# Substitutions in a nanobody against the THUMP domain of methyltransferase K/L

The target was the THUMP domain of ribosomal RNA large subunit methyltransferase K/L from Psychromonas ingrahamii.

Target sequence: QGYKVCLWSRFASRVLLKLSEFKVLDSMDLYLGCSNIPWETHFDVDKTFSIDFSGTNDEIRNTQFGALKIKDAIVDRFRKHFDERPNVQKRDADIRFNGRLWKDKATIYLDL

Starting nanobody, numbered sequentially rather than by an antibody scheme: QVQLVESGGGLVQAGGSLRLSCAASGSIFNINNMGWYRQAPGKQRELVAAIFRSGGTTYADSVKGRFTISRGNAKNTVYLQMNSLSVEDTAVYYCAALALAPDPNPAIVTFELYWGQGTQVTVSS

The predicted pose of the binder on its target:
């Protein structure tokens, strides 16, 4: 609901909201950078989410591993703030996130 | 790259009015729309009103008919006129701007959301 103003593009196949970008050399950088995102302002803990991750670098060689690190950052932040965690759902999740890794930069998006 | 400065918040009696202002600076040519969100204690931030580049507006159901969003002459300032205020309108009000960000894939439209610091509106009974 809070992002209804983003729905006016009728010519794009995808509409993304950039949440953050930060330098990433290894998986700890990805986790820590994502931990700084205020995920709880974007969705409620009772909603399901999914993560699509693309790109690799010398230290993060597997896109599934990149997605896992983002998932860990989300779950850990919700546990820290609410003592609860949202559930992952691969298909038809309530909220979809996208991560892109290119060279030493990760960019995190909310899929609108 | 876009900075937003709110003003106009304060304490007001129920039934009263306030006018919030938000001035944008920086890379303002990319702004697709601007709006106001609010957050009461213990609640999620919710959209209150938005105004598009085209001049189109949208409002939360809870404020329709009482609040009016408008754009200033310079087009980089938006206003929220809030009338008939009640205790339920008490919140921190945030100006927000949704700006187009470049994406190398022309089929993907990417936005970046900018926030102001917020201004407190308190409605006393």
């Amino acid at each position: 609901q809070g992002y209804k103003v983003c729905l006016w593009s009728r010519f794009a196949s995808r509409v993304l909201l950039k949440l953050s970008e930060f330098k990433v050399l290894d998986s700890m950088d990805l986790y820590l950078g994502c931990s700084n995102i205020p995920w709880e302002t974007h969705f409620d803990v009772d909603k399901t989410f999914s993560i699509d991750f693309s790109g690799t670098n010398d230290e993060i060689r597997n896109t599934q591993f990149g997605a896992l690190k983002i998932k860990d950052a989300i779950v850990d932040r919700f546990r820290k703030h609410f003592d609860e965690r949202p559930n992952v759902q691969k298909r038809d999740a309530d909220i979809r996130f996208n991560g892109r890794l290119w060279k030493d930069k990760a960019t995190i998006y909310l899929d609108l | 790259q876009v900075q937003l400065v709110e003003s106009g918040g304060g304490l007001v009696q129920a039934g009263g009015s306030l006018r919030l202002s938000c001035a944008a600076s920086g890379s303002i040519f990319n702004i697709n729309n601007m709006g106001w969100y609010r957050q009461a204690p213990g609640k999620q931030r919710e959209l209150v009103a938005a105004i598009f580049r085209s001049g189109g507006t949208t409002y939360a159901d809870s404020v329709k008919g009482r609040f009016t969003i408008s754009r200033g002459n310079a087009k980089n300032t938006v206003y929220l006129q809030m009338n008939s205020l009640s205790v339920e309108d008490t919140a921190v009000y945030y100006c927000a701007a949704l700006a187009l960000a470049p994406d190398p894939n022309p089929a993907i439209v990417t936005f970046e959301l900018y926030w102001g610091q917020g201004t407190q509106v308190t409605v006393s009974s």

All structures and effects on binding described here came from computational prediction, not from laboratory measurement.

## Step 1: P104Y

Binding-wise, the P104Y variant was predicted to be impaired. P104, in the binder's CDR3, had no stable contact with the target, and the tyrosine variant could not be placed reliably. Proline may have helped shape the loop, but the contacts did not explain the loss. The starting design remained the reference.

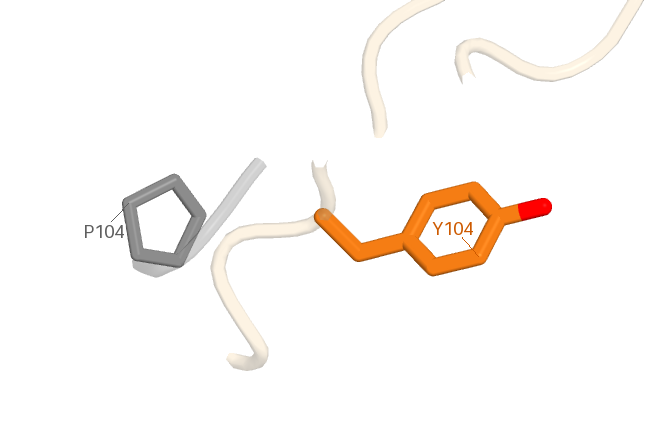
P104Y, with the old binder laid onto the new pose, the old side chain gray and the new orange; target residues, blue elsewhere, are too distant to appear. Each close-up shows one of several predicted models, with close polar atoms joined by dashes; the discussion ignores those that don't recur across predictions.

## Step 2: N33A

N33A likely disfavored complex formation, according to the prediction. N33 in CDR1 only grazed target V5, yet with alanine no dependable pose emerged. The amide may have mattered more than that faint contact suggested. The substitution was dropped.

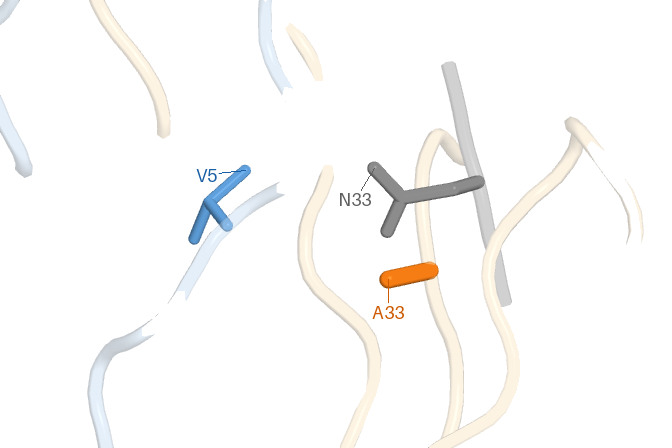
N33A, shown with target V5.

## Step 3: F52L+S54D

F52L+S54D within CDR2 had a roughly neutral influence on predicted binding. F52 had rested against target V5 and W8, while S54 had no consistent partner. The variant's placement was uncertain, so neither the smaller hydrophobe nor the added charge could be interpreted structurally. The reference stayed.

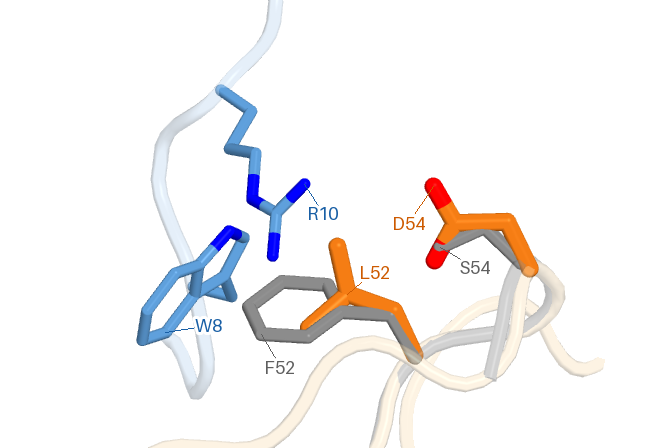
F52L+S54D near target W8 and R10, with the old binder laid onto the new pose.

## Step 4: F111V

F111V left the nanobody a stronger predicted binder. F111 in CDR3 had touched target V15 while its backbone hydrogen-bonded to those of target L16 and K18. Valine kept all of this and also reached target L17. As a β-branched residue, it plausibly suited this pairing with a target strand.

The pose shifted, bringing binder L98, L100 and V109 against target F11. Binder A107 lost its hydrogen bonds to target S13, and V109 left target A12. The variant became the reference.

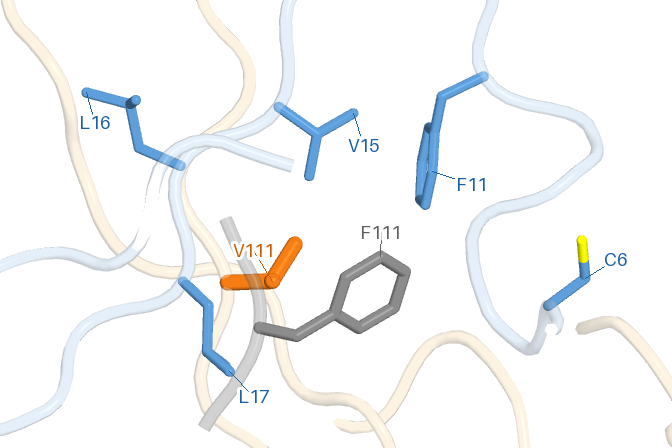
F111V among target C6, F11, V15, L16 and L17.

## Step 5: F52Y+T110I

Relative to the reference, F52Y+T110I raised the computed affinity. Binder F52 had by now settled against target R10; tyrosine instead touched target W8 and hydrogen-bonded to the backbone of V5. In CDR3, isoleucine kept threonine's contact with target Y109 and added L16, while binder L98 lost target F11.

The new hydrogen bond, the wider nonpolar contact or both could have helped. The two substitutions were carried forward together.

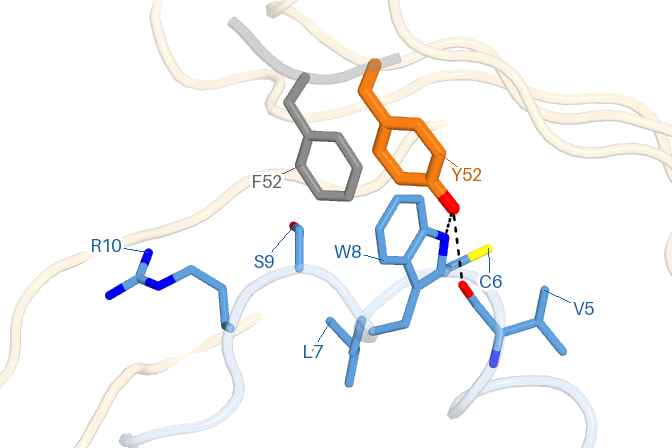
F52Y beside the target stretch from V5 to R10.

## Step 6: P104Y

In the P104Y variant of the updated reference, the modelled interaction was preserved. Neither residue engaged the target steadily. In a shifted pose, binder N33 gained target L7 and Y37 gained target V5, while A107 lost its backbone bond to target R14. The penalty in step 1 therefore seemed to depend on the surrounding design. Proline was retained.

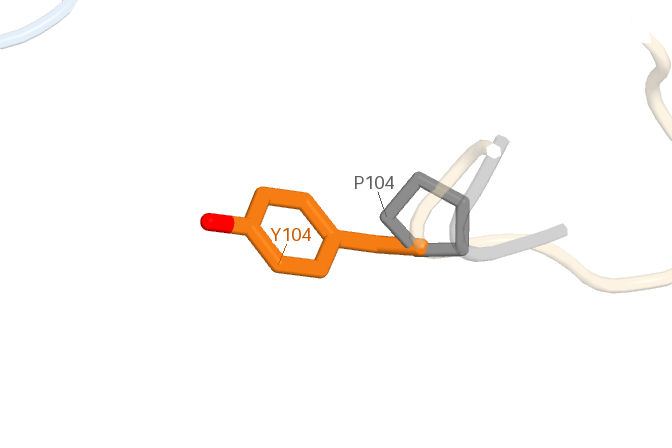
P104Y, with no target residue near enough to draw.

## Step 7: Y52L+L98I

In predicted binding, the Y52L+L98I variant was essentially unchanged. Leucine at 52 gave up the bond to target V5 and the contact with W8, lying against R10 instead. Isoleucine at 98 in CDR3 touched target L7, as leucine had. New framework contacts, Y37 with target Y3 and L47 with target C6, may have offset the losses. Neither substitution was kept.

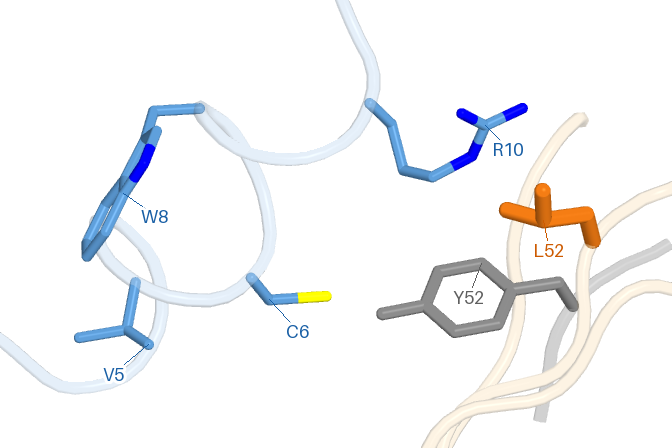
Y52L with target V5, C6, W8 and R10.

## Step 8: I108D

I108D was predicted to strongly disfavor complex formation. I108 in CDR3 had lain against target R14 and L16. Aspartate still touched L16 and formed salt bridges with target R14 and R100, but the pose moved. Binder A107 lost its backbone bond to R14 and L113 left target Y3, although binder N33 and Y37 gained hydrogen bonds.

The site apparently preferred a nonpolar side chain despite the nearby arginines, perhaps because the salt bridges could not repay the cost of stripping water from a carboxylate. Isoleucine stayed.

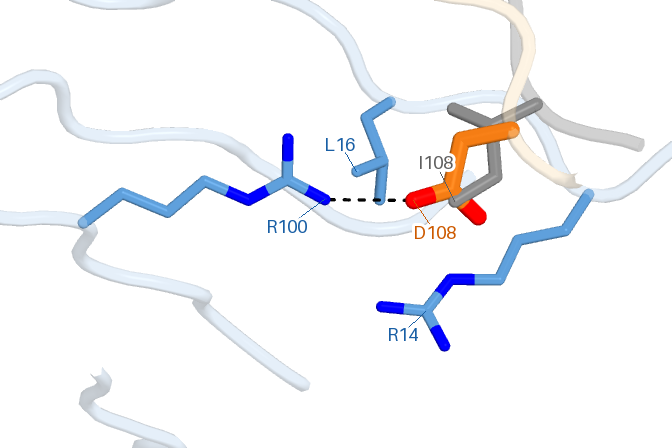
I108D with target R14, L16 and R100.

## Step 9: N33T+D103T

N33T+D103T, in CDR1 and CDR3, disfavored binding in the model. T33 exchanged a hydrogen bond to the backbone of target C6 for contact with L7, and T103 lost aspartate's salt bridge to target R100. The shifted pose added packing through binder N32, Y37 and L47, but separated A107 from target R14 and L113 from target Y3. This step alone could not apportion the loss, and the reference was kept.

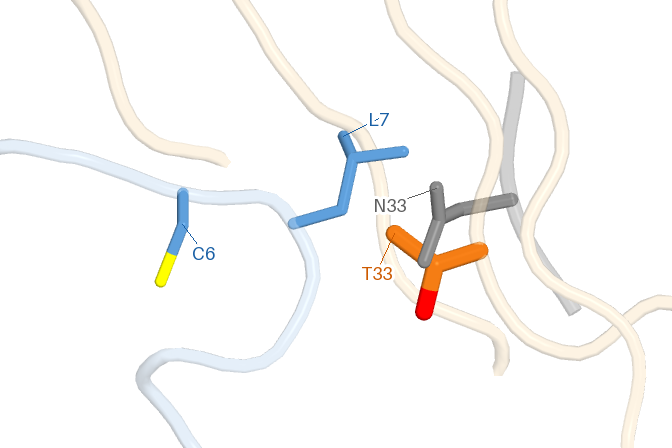
N33T beside target C6 and L7.

## Step 10: T58L

T58L left the nanobody an about equally good binder by prediction. T58 in CDR2 had only brushed target V5, whereas leucine reached W8. Meanwhile, binder E112 lost its packing and salt bridge with target K18, possibly cancelling the gain. The substitution was not adopted.

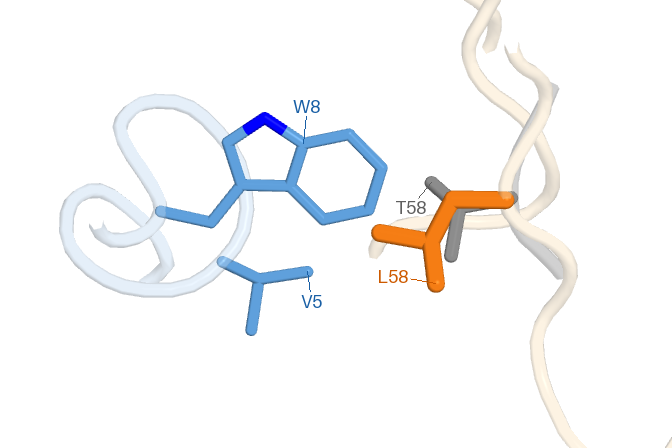
T58L with target V5 and W8.

## Step 11: L100A

With L100A, the expected affinity rose slightly over the reference. Binder L100 in CDR3 had no persistent contact, but alanine sat against target F11. Binder N32 also reached F11, and N33 both touched target L7 and bonded to its backbone. Removing bulk may have let CDR1 and CDR3 settle closer to this target loop. The variant became the reference.

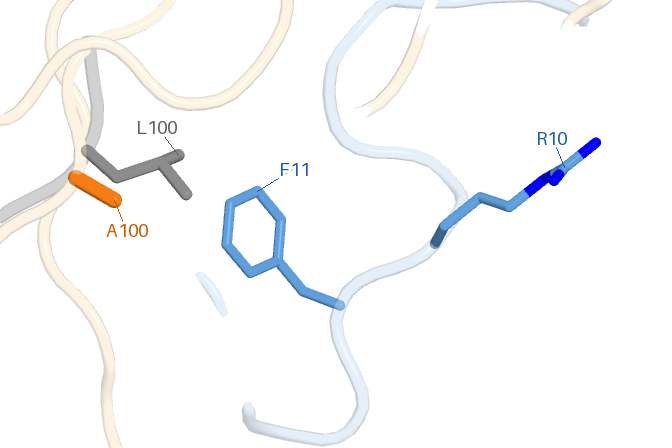
L100A near target R10 and F11.

## Step 12: V109L

In the V109L variant, the computed interaction was preserved. This CDR3 position kept its backbone bonds to target R14 and L16 and its contact with F11, but lost S13. Elsewhere, gains at target V5 and C6 accompanied lost contacts with S9, F11 and R14. The intact backbone pairing may explain the tolerance. Valine was retained.

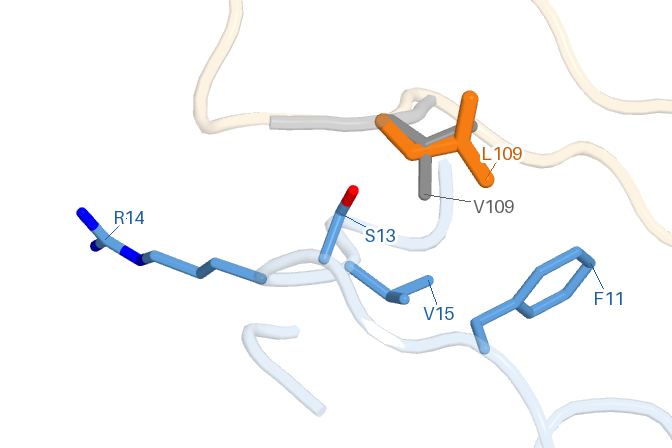
V109L among target F11, S13, R14 and V15.

## Step 13: D103T

Binding-wise, the D103T variant was impaired in the prediction. The salt bridge to target R100 disappeared again, and threonine found no steady partner. Binder Y37 gained contacts with target G2 and Y3, but N32, Y52 and I108 lost packing against target F11, L7 and R14, respectively. Made alone, the substitution pointed to the value of the charge pair and could account for the loss in step 9. Aspartate stayed.

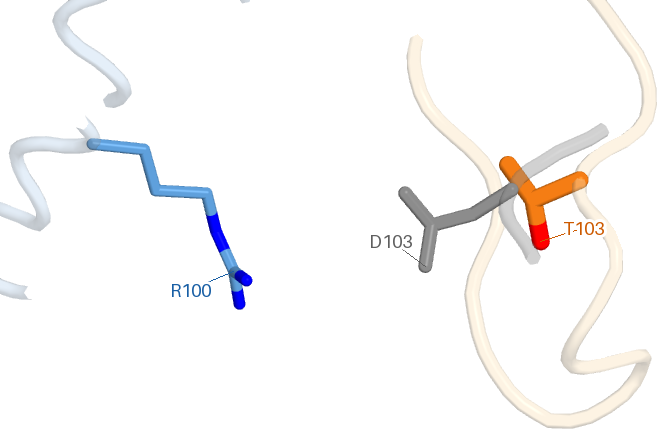
D103T with target R100.

## Step 14: I110W

I110W likely disfavored complex formation, by a large predicted margin. Binder I110 had fitted against target L16 and Y109, whereas tryptophan yielded no trustworthy pose. The indole may have been too large for this site, though no contacts could confirm that. The reference stood.

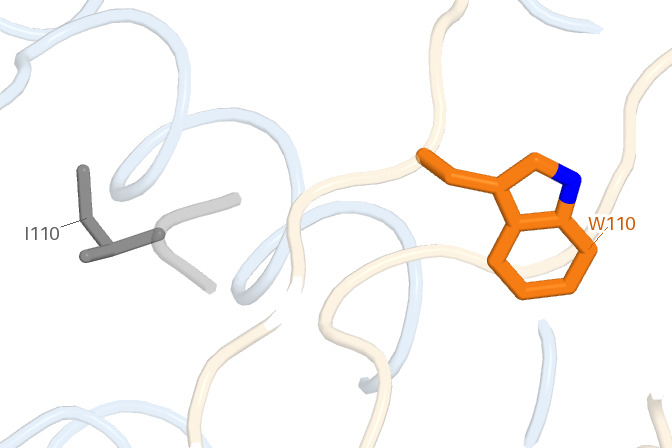
I110W, with the old binder laid onto the new pose and no target residue close enough to draw.

## The final design and what the target favored

The best design carried F52Y+L100A+T110I+F111V. It was predicted to bind far better than the start, with moderate confidence in its interface.

Final sequence: QVQLVESGGGLVQAGGSLRLSCAASGSIFNINNMGWYRQAPGKQRELVAAIYRSGGTTYADSVKGRFTISRGNAKNTVYLQMNSLSVEDTAVYYCAALAAAPDPNPAIVIVELYWGQGTQVTVSS

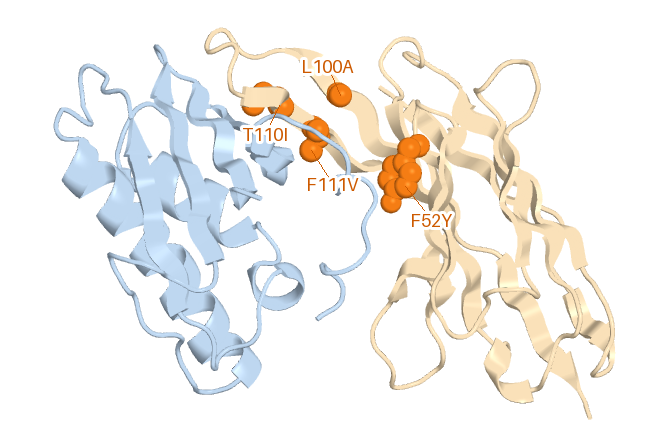
The final complex, with the target pale blue, the binder pale orange and the side chains changed from the start as orange spheres.

The predictions favored a CDR3 that paired with the target strand from R14 to K18 through the backbones of binder A107, V109 and V111. Medium-sized aliphatic side chains suited this stretch: I108 against target R14 and L16, valine or leucine at 109 against F11, I110 against L16 and Y109, and V111 against F11, V15 and L17. An acidic residue at binder 103 was favored opposite target R100.

The target loop from V5 to F11 formed the other main patch, met chiefly by binder N32, N33, Y52, L98 and a small residue at 100. Tyrosine at 52 offered both packing and hydrogen bonds, although its benefit was never isolated.

The predictions argued against aspartate at binder 108, tryptophan at 110, alanine at 33 and loss of the charge at 103. Added contacts alone, even salt bridges, did not ensure better predicted binding.